# Shaping a nanobody against SdhE

The target is SdhE from Hyphomicrobiales, an assembly factor that helps attach FAD to succinate dehydrogenase. The binder is a 113-residue nanobody.

Target sequence: MNMRDCNVTTPADRDSTPADESRRRKLGFRCWHRGTREMDLLLGRFADANLAAMSDAEVAELERLVEAPDPELFGWIAGTRPVPANYDTPMLAAIRDFHRRHPVSGAI

Starting nanobody: QVQLQESGGGLVQAGGSLRLSCAASGNILSINDMGWYRQAPGKEREFVAAIYRDGGTEYADSVKGRFTISRDNAKNTVYLQMNSLKPEDTAVYYCASGSDGYWGQGTQVTVSS

Predicted starting complex, target first:
Amino acid sequence: MNMRDCNVTTPADRDSTPADESRRRKLGFRCWHRGTREMDLLLGRFADANLAAMSDAEVAELERLVEAPDPELFGWIAGTRPVPANYDTPMLAAIRDFHRRHPVSGAI
Amino acid sequence: QVQLQESGGGLVQAGGSLRLSCAASGNILSINDMGWYRQAPGKEREFVAAIYRDGGTEYADSVKGRFTISRDNAKNTVYLQMNSLKPEDTAVYYCASGSDGYWGQGTQVTVSS
Repeated sequence: MNMRDCNVTTPADRDSTPADESRRRKLGFRCWHRGTREMDLLLGRFADANLAAMSDAEVAELERLVEAPDPELFGWIAGTRPVPANYDTPMLAAIRDFHRRHPVSGAI
Repeated sequence: QVQLQESGGGLVQAGGSLRLSCAASGNILSINDMGWYRQAPGKEREFVAAIYRDGGTEYADSVKGRFTISRDNAKNTVYLQMNSLKPEDTAVYYCASGSDGYWGQGTQVTVSS
């Protein structure tokens, strides 16, 4: 057990608490499981690329955003529906920018 | 590269119980989080329950106290014990796994009044 499986100096363990890791894991799981392939890829890939680096405030904003109904959320992201003021946030803007740079139909 | 197969669905009267199973295969060492979603006709697929690799569980408010998720790591299988079933629980239930959006094909649960 010299190099124990639970090495106390592992950077991941020291840079995040178990609660922080659990919260981000739950959110990532929810982002990947929207129920349509398009939304799964859109939110799942965004979460994979960004979630680990988000501040607590950014995580909270994403958690709130993904509780919106997906037809509305997709319309806001794709620009086919006006964004309500309470969802017109830096997080939504980041997702829209990510989608523009990594379109689901054009992703290779 | 992950395959999920649900079983255990069927017709049951209100107040009854069912146990759903989801067996995972393929690159299963990368499957640490698993869950259940459901979709009623004309509705979005909605979250039901999840069990995470740290042992934590999560339930939708509508099923808390009635449904229990559990897993058997030796069999790579997740279970959903559904008790006190209501007609509102009628849906196709989908197993969900991993960080790449894996889904099973679904199993029908129909709760008659």

Residues are numbered sequentially along each chain, not by an antibody scheme. The target site includes helical R25, K26, F29, R30, W32, R37 and D40, plus a loop running from H33 to G35, so it mixes exposed rings with plenty of positive charge. At the start, the nanobody's D33 and Y52 lie against target R25 and F29, its Y37, A96 and W103 meet target H33, and its D54 and E58 form salt bridges with R25 and R30.

All structures and outcomes here are computed, and none has been confirmed by experiment. Each design mutates the current lead, which is initially the starting nanobody.

Design 1. G35L/G101A enlarges two nanobody glycines: G35 in CDR1 grazes target F29, and G101 in CDR3 brushes W32, H33 and D40. Predicted binding suffers badly. The model cannot place the variant reliably, perhaps because one or both positions lack room for a side chain.

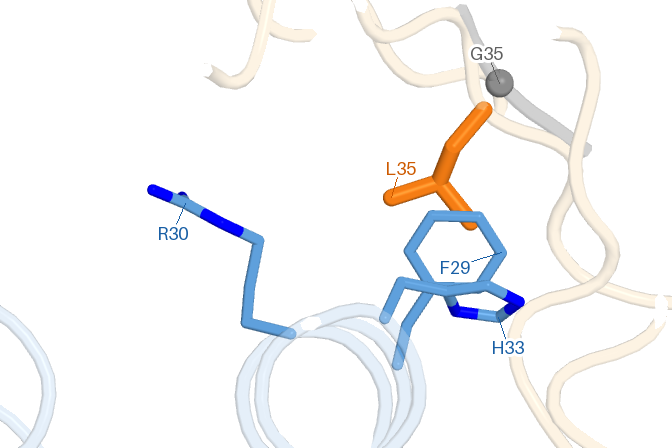
G35L, overlaid on the earlier pose near F29, R30 and H33, with the old side chain gray, the new one orange and target residues blue. Only one of the repeated predictions is pictured each time, with dashes for its possible hydrogen bonds; the text goes by what most predictions agree on, which may be fewer bonds.

Design 2. G35M/D100L changes the glycine beside target F29 and a CDR3 aspartate close to the like-charged target D48. The likely effect is that binding gets much weaker. No trustworthy complex emerges, so any relief from repulsion may be outweighed by crowding at 35 or by leucine fitting poorly at 100.

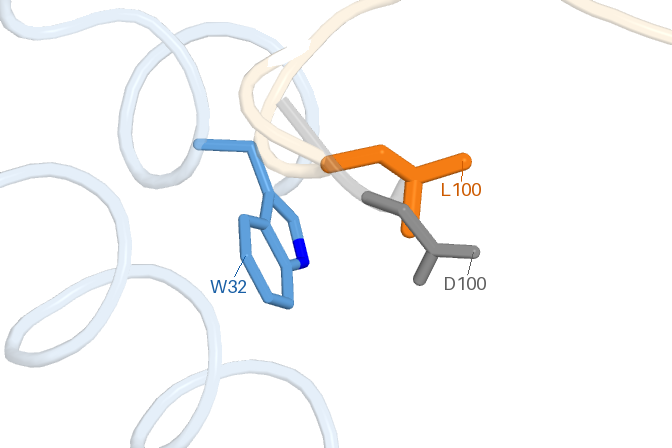
D100L near target W32, overlaid on the earlier pose.

Design 3. M34I/S97L replaces a CDR1 methionine that skims target F29 and a CDR3 serine with a backbone hydrogen bond to H33. Per the model, binding moves neither up nor down to any real degree, and the lead stays. Both contacts survive, plausibly because one is marginal and the other does not use the side chain.

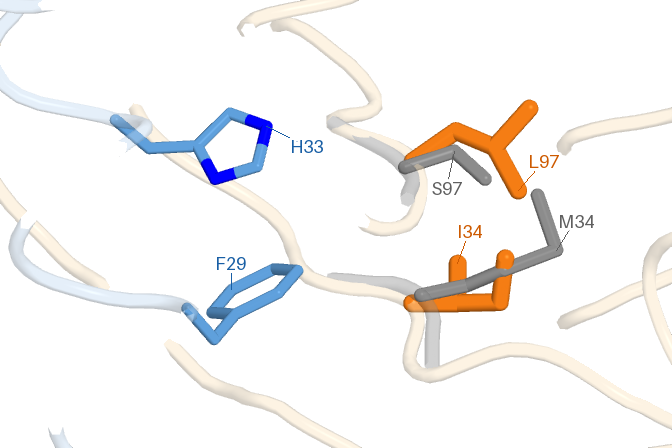
M34I/S97L with target F29 and H33.

Design 4. R53K/G101N alters a CDR2 arginine resting against the like-charged target R25, along with the glycine near W32, H33 and D40. Predicted affinity falls steeply, and the binding arrangement becomes uncertain. Lysine keeps the positive charge, so asparagine crowding position 101 is the more natural suspect.

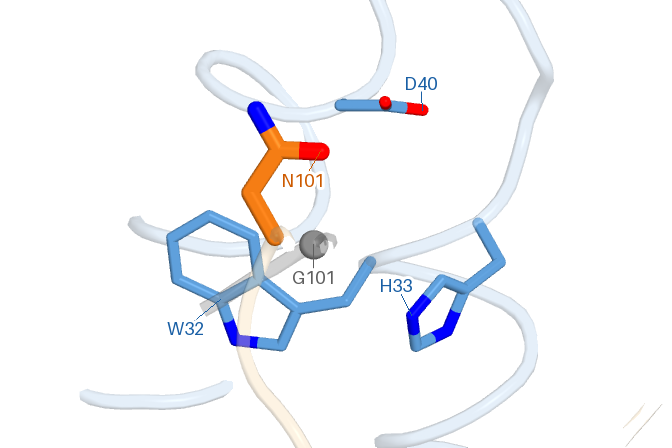
G101N with target W32, H33 and D40.

Design 5. G98A/G101Q mutates both CDR3 glycines, G98 lightly touching target F29 and H33, and G101 near W32, H33 and D40. The pair seems, in the model, highly unfavorable to binding. No reliable pose results. The loop may need glycine's small size or unusual backbone angles.

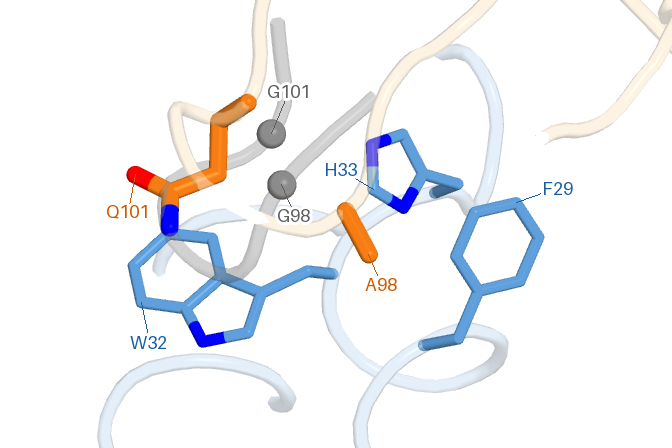
G98A/G101Q with target F29, W32 and H33.

Design 6. A96F/S97N changes two CDR3 neighbors of target H33: A96 sits against it, and S97 bonds to it through the backbone. Modelled binding suffers severely, leaving no dependable contacts to inspect. Since 97 has already accepted leucine, a phenyl ring in an alanine-sized space is the likelier problem.

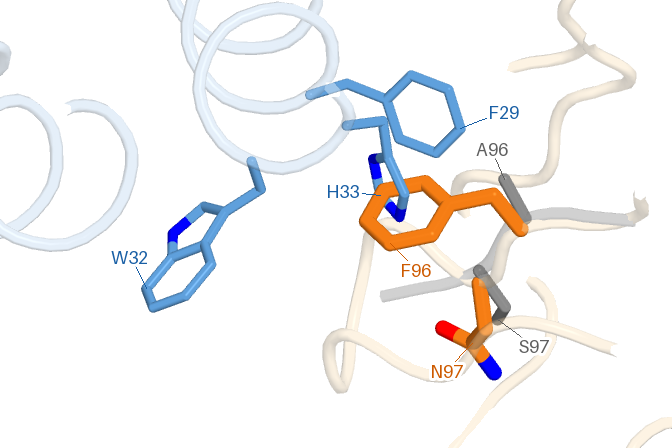
A96F/S97N near target F29, W32 and H33, overlaid on the earlier pose.

Design 7. A50I/G98T puts branched side chains in place of CDR2's A50, which grazes target F29, and G98, which grazes F29 and H33. The expected effect is far weaker binding. The model finds no convincing placement, possibly because the extra bulk intrudes on the space F29 occupies.

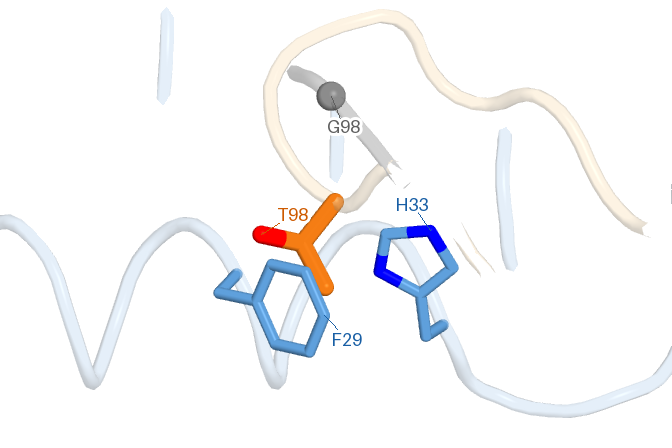
G98T near target F29 and H33, overlaid on the earlier pose.

Design 8. L29D/R53I changes a CDR1 leucine with no consistent target contact and the arginine lying against target R25. Per the model, binding moves upward, and this becomes the current lead. D29 makes no steady contact either, while I53 touches R25 lightly. Removing a positive charge beside R25 plausibly helps, though the mutations are not tested separately. The nanobody's D54 loses its salt bridge to R25, but in this lead D33 forms one, and D100 makes a backbone hydrogen bond to target R37.

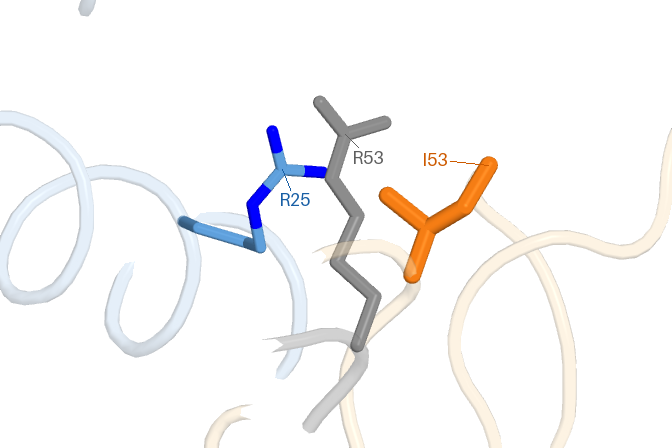
R53I with target R25.

Design 9. G35L/G98H substitutes two nanobody glycines that brush target F29, with G98 also near H33. Computed affinity falls sharply, and the complex is too uncertain to read. As with the earlier changes at these positions, lack of room is a reasonable guess.

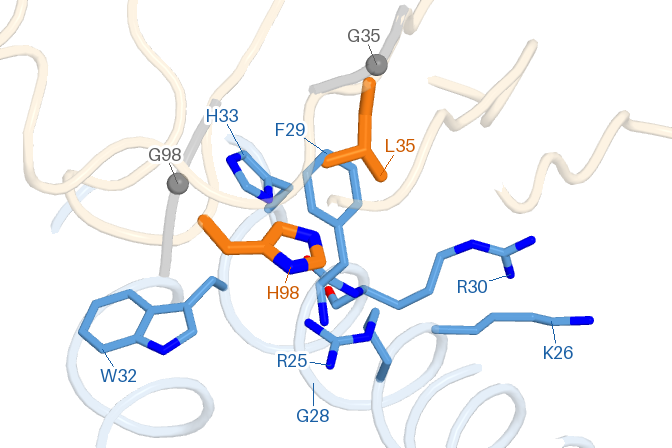
G35L/G98H near target F29, R30, W32 and H33, overlaid on the earlier pose.

Design 10. G98A/D100G changes the glycine by target F29 and H33 and the aspartate whose backbone bonds to R37. This appears strongly unfavorable to predicted binding. A98 lightly touches F29, W32 and H33, while G100 only skims W32 and R37, without the hydrogen bond. Moving the glycine along the loop may reshape or loosen it.

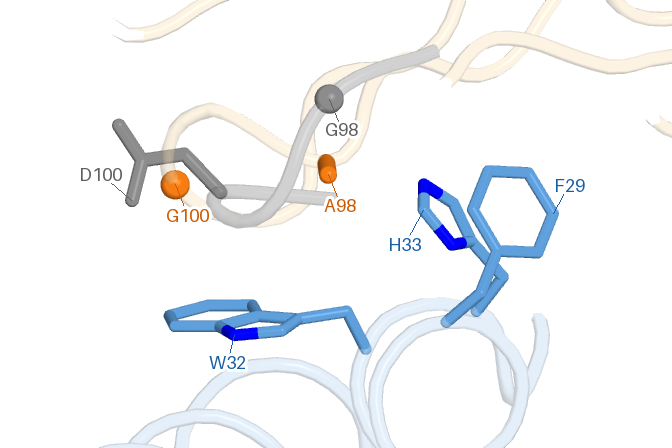
G98A/D100G with target F29, W32 and H33.

Design 11. D33N/G98L alters the CDR1 aspartate that lies against target R25 and F29 and pairs with R25's charge, plus the glycine near F29 and H33. Predicted binding suffers heavily, with no credible pose. Neutral asparagine cannot form the salt bridge, and leucine may crowd the rings. Either could be responsible.

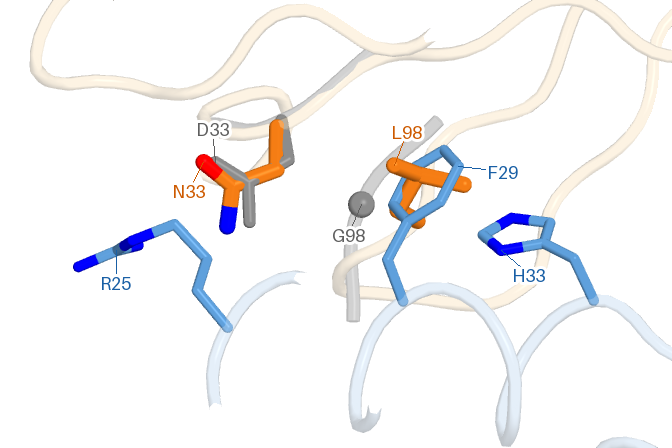
D33N/G98L near target R25, F29 and H33, overlaid on the earlier pose.

Design 12. D33N/S99Y changes the same partner of target R25, now with a CDR3 serine that has no regular target contact. The likely effect is much weaker binding, and the model cannot settle on a placement. The recurrence of D33N suggests that the charge matters, although tyrosine could disturb CDR3 on its own.

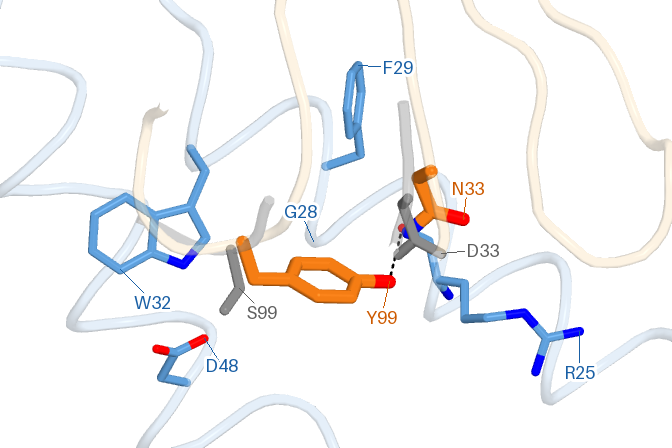
D33N/S99Y with target R25, F29, W32 and D48.

Design 13. D100E/Y102T mutates two CDR3 residues that make backbone hydrogen bonds, to target R37 and H33 respectively. Modelled binding moves upward, and both mutations enter the current lead. The bonds persist, and the longer E100 also rests against target W32. That added contact may help, or the smaller threonine may suit the loop better.

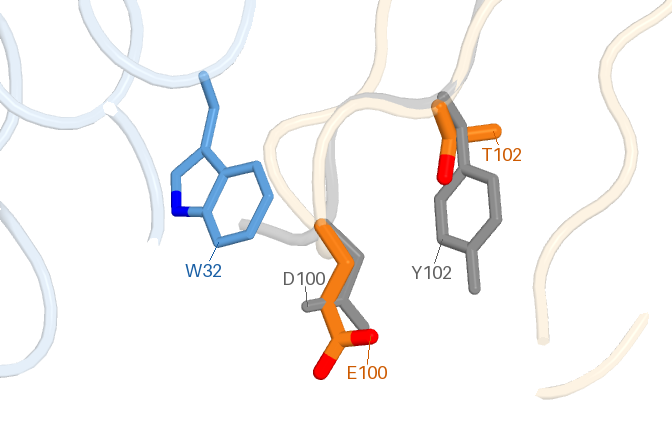
D100E/Y102T with target W32.

Design 14. N32F/D33Y places aromatic rings in CDR1, where N32 grazes target R25 and D33 meets F29 and forms the salt bridge to R25. Predicted affinity falls a long way. No reliable complex remains, which would fit a lost charge pair, too much bulk, or both.

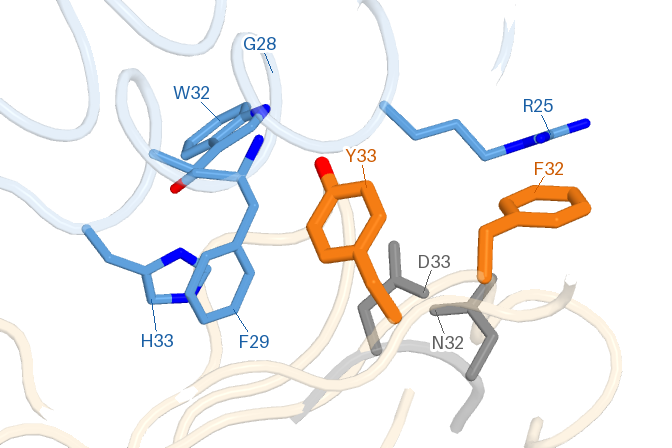
N32F/D33Y with target R25, F29, W32 and H33.

Design 15. T57I/E100D changes a CDR2 threonine without a steady target contact and the glutamate that lies against target W32 and bonds to R37. The pair seems favorable to binding in the model, and it becomes the current lead. I57 brushes target K26, while the restored D100 keeps the R37 backbone bond but no longer rests on W32. That W32 contact therefore looks dispensable, and the contacts alone do little to explain the gain.

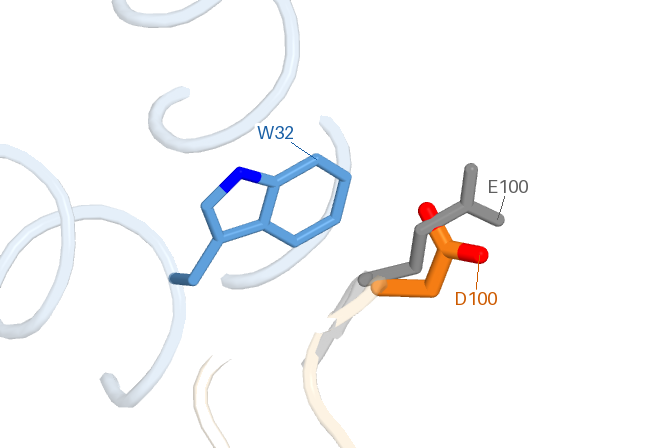
E100D with target W32.

Design 16. N32F/G35M enlarges two CDR1 residues, the asparagine skimming target R25 and the glycine skimming F29. Predicted binding suffers greatly, and the placement is unreliable. Both mutations have appeared in earlier losses, and either may be too bulky here.

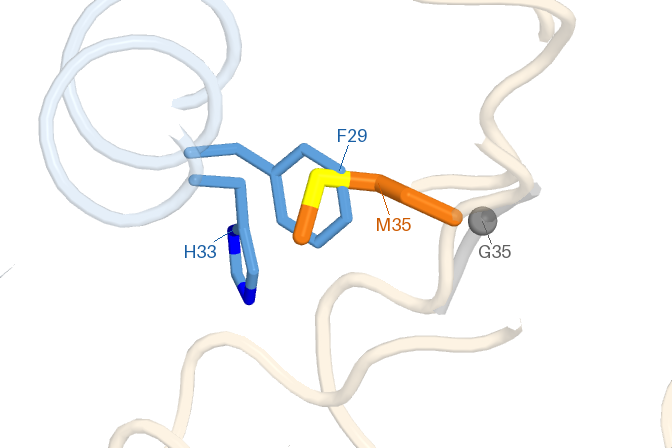
G35M near target F29 and H33, overlaid on the earlier pose.

The best overall is design 15, which differs from the start by L29D/R53I/T57I/Y102T. It is predicted to bind far better than the starting nanobody, and its modelled interface is confident.

Final nanobody: QVQLQESGGGLVQAGGSLRLSCAASGNIDSINDMGWYRQAPGKEREFVAAIYIDGGIEYADSVKGRFTISRDNAKNTVYLQMNSLKPEDTAVYYCASGSDGTWGQGTQVTVSS

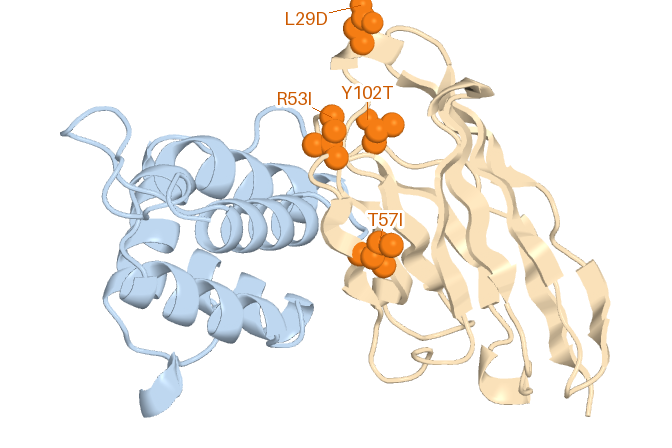
The final complex, with the target pale blue, the nanobody pale orange and the side chains that differ from the start as orange spheres.

So what does SdhE want? The predictions favor a close fit around its F29 and H33. The nanobody supplies aromatic surfaces through Y37, Y52 and W103, with small alanines at 50 and 96. Its F47 lies against target R30, its R45 meets target G35, and W103 also hydrogen-bonds to target D40.

Facing the target's arginines, the predictions favor acids: D33 for R25 and E58 for R30. Neutral isoleucine at 53 also suits the neighborhood of R25. In CDR3, positions 97 and 102 hold target H33 through backbone bonds, and position 100 holds R37 the same way. Serine or leucine is accommodated at 97, threonine is retained at 102, and aspartate or glutamate fits at 100.

The changes to avoid are adding side chains at the nanobody's G35, G98 or G101, removing the charge at 33 or 100, and adding bulk at 32, 50, 96 or 99. Every design that does so loses heavily in the model, though mutations always come in pairs, so individual blame remains an inference. The predictions favor leaving these glycines alone, even where they hardly seem to touch the target.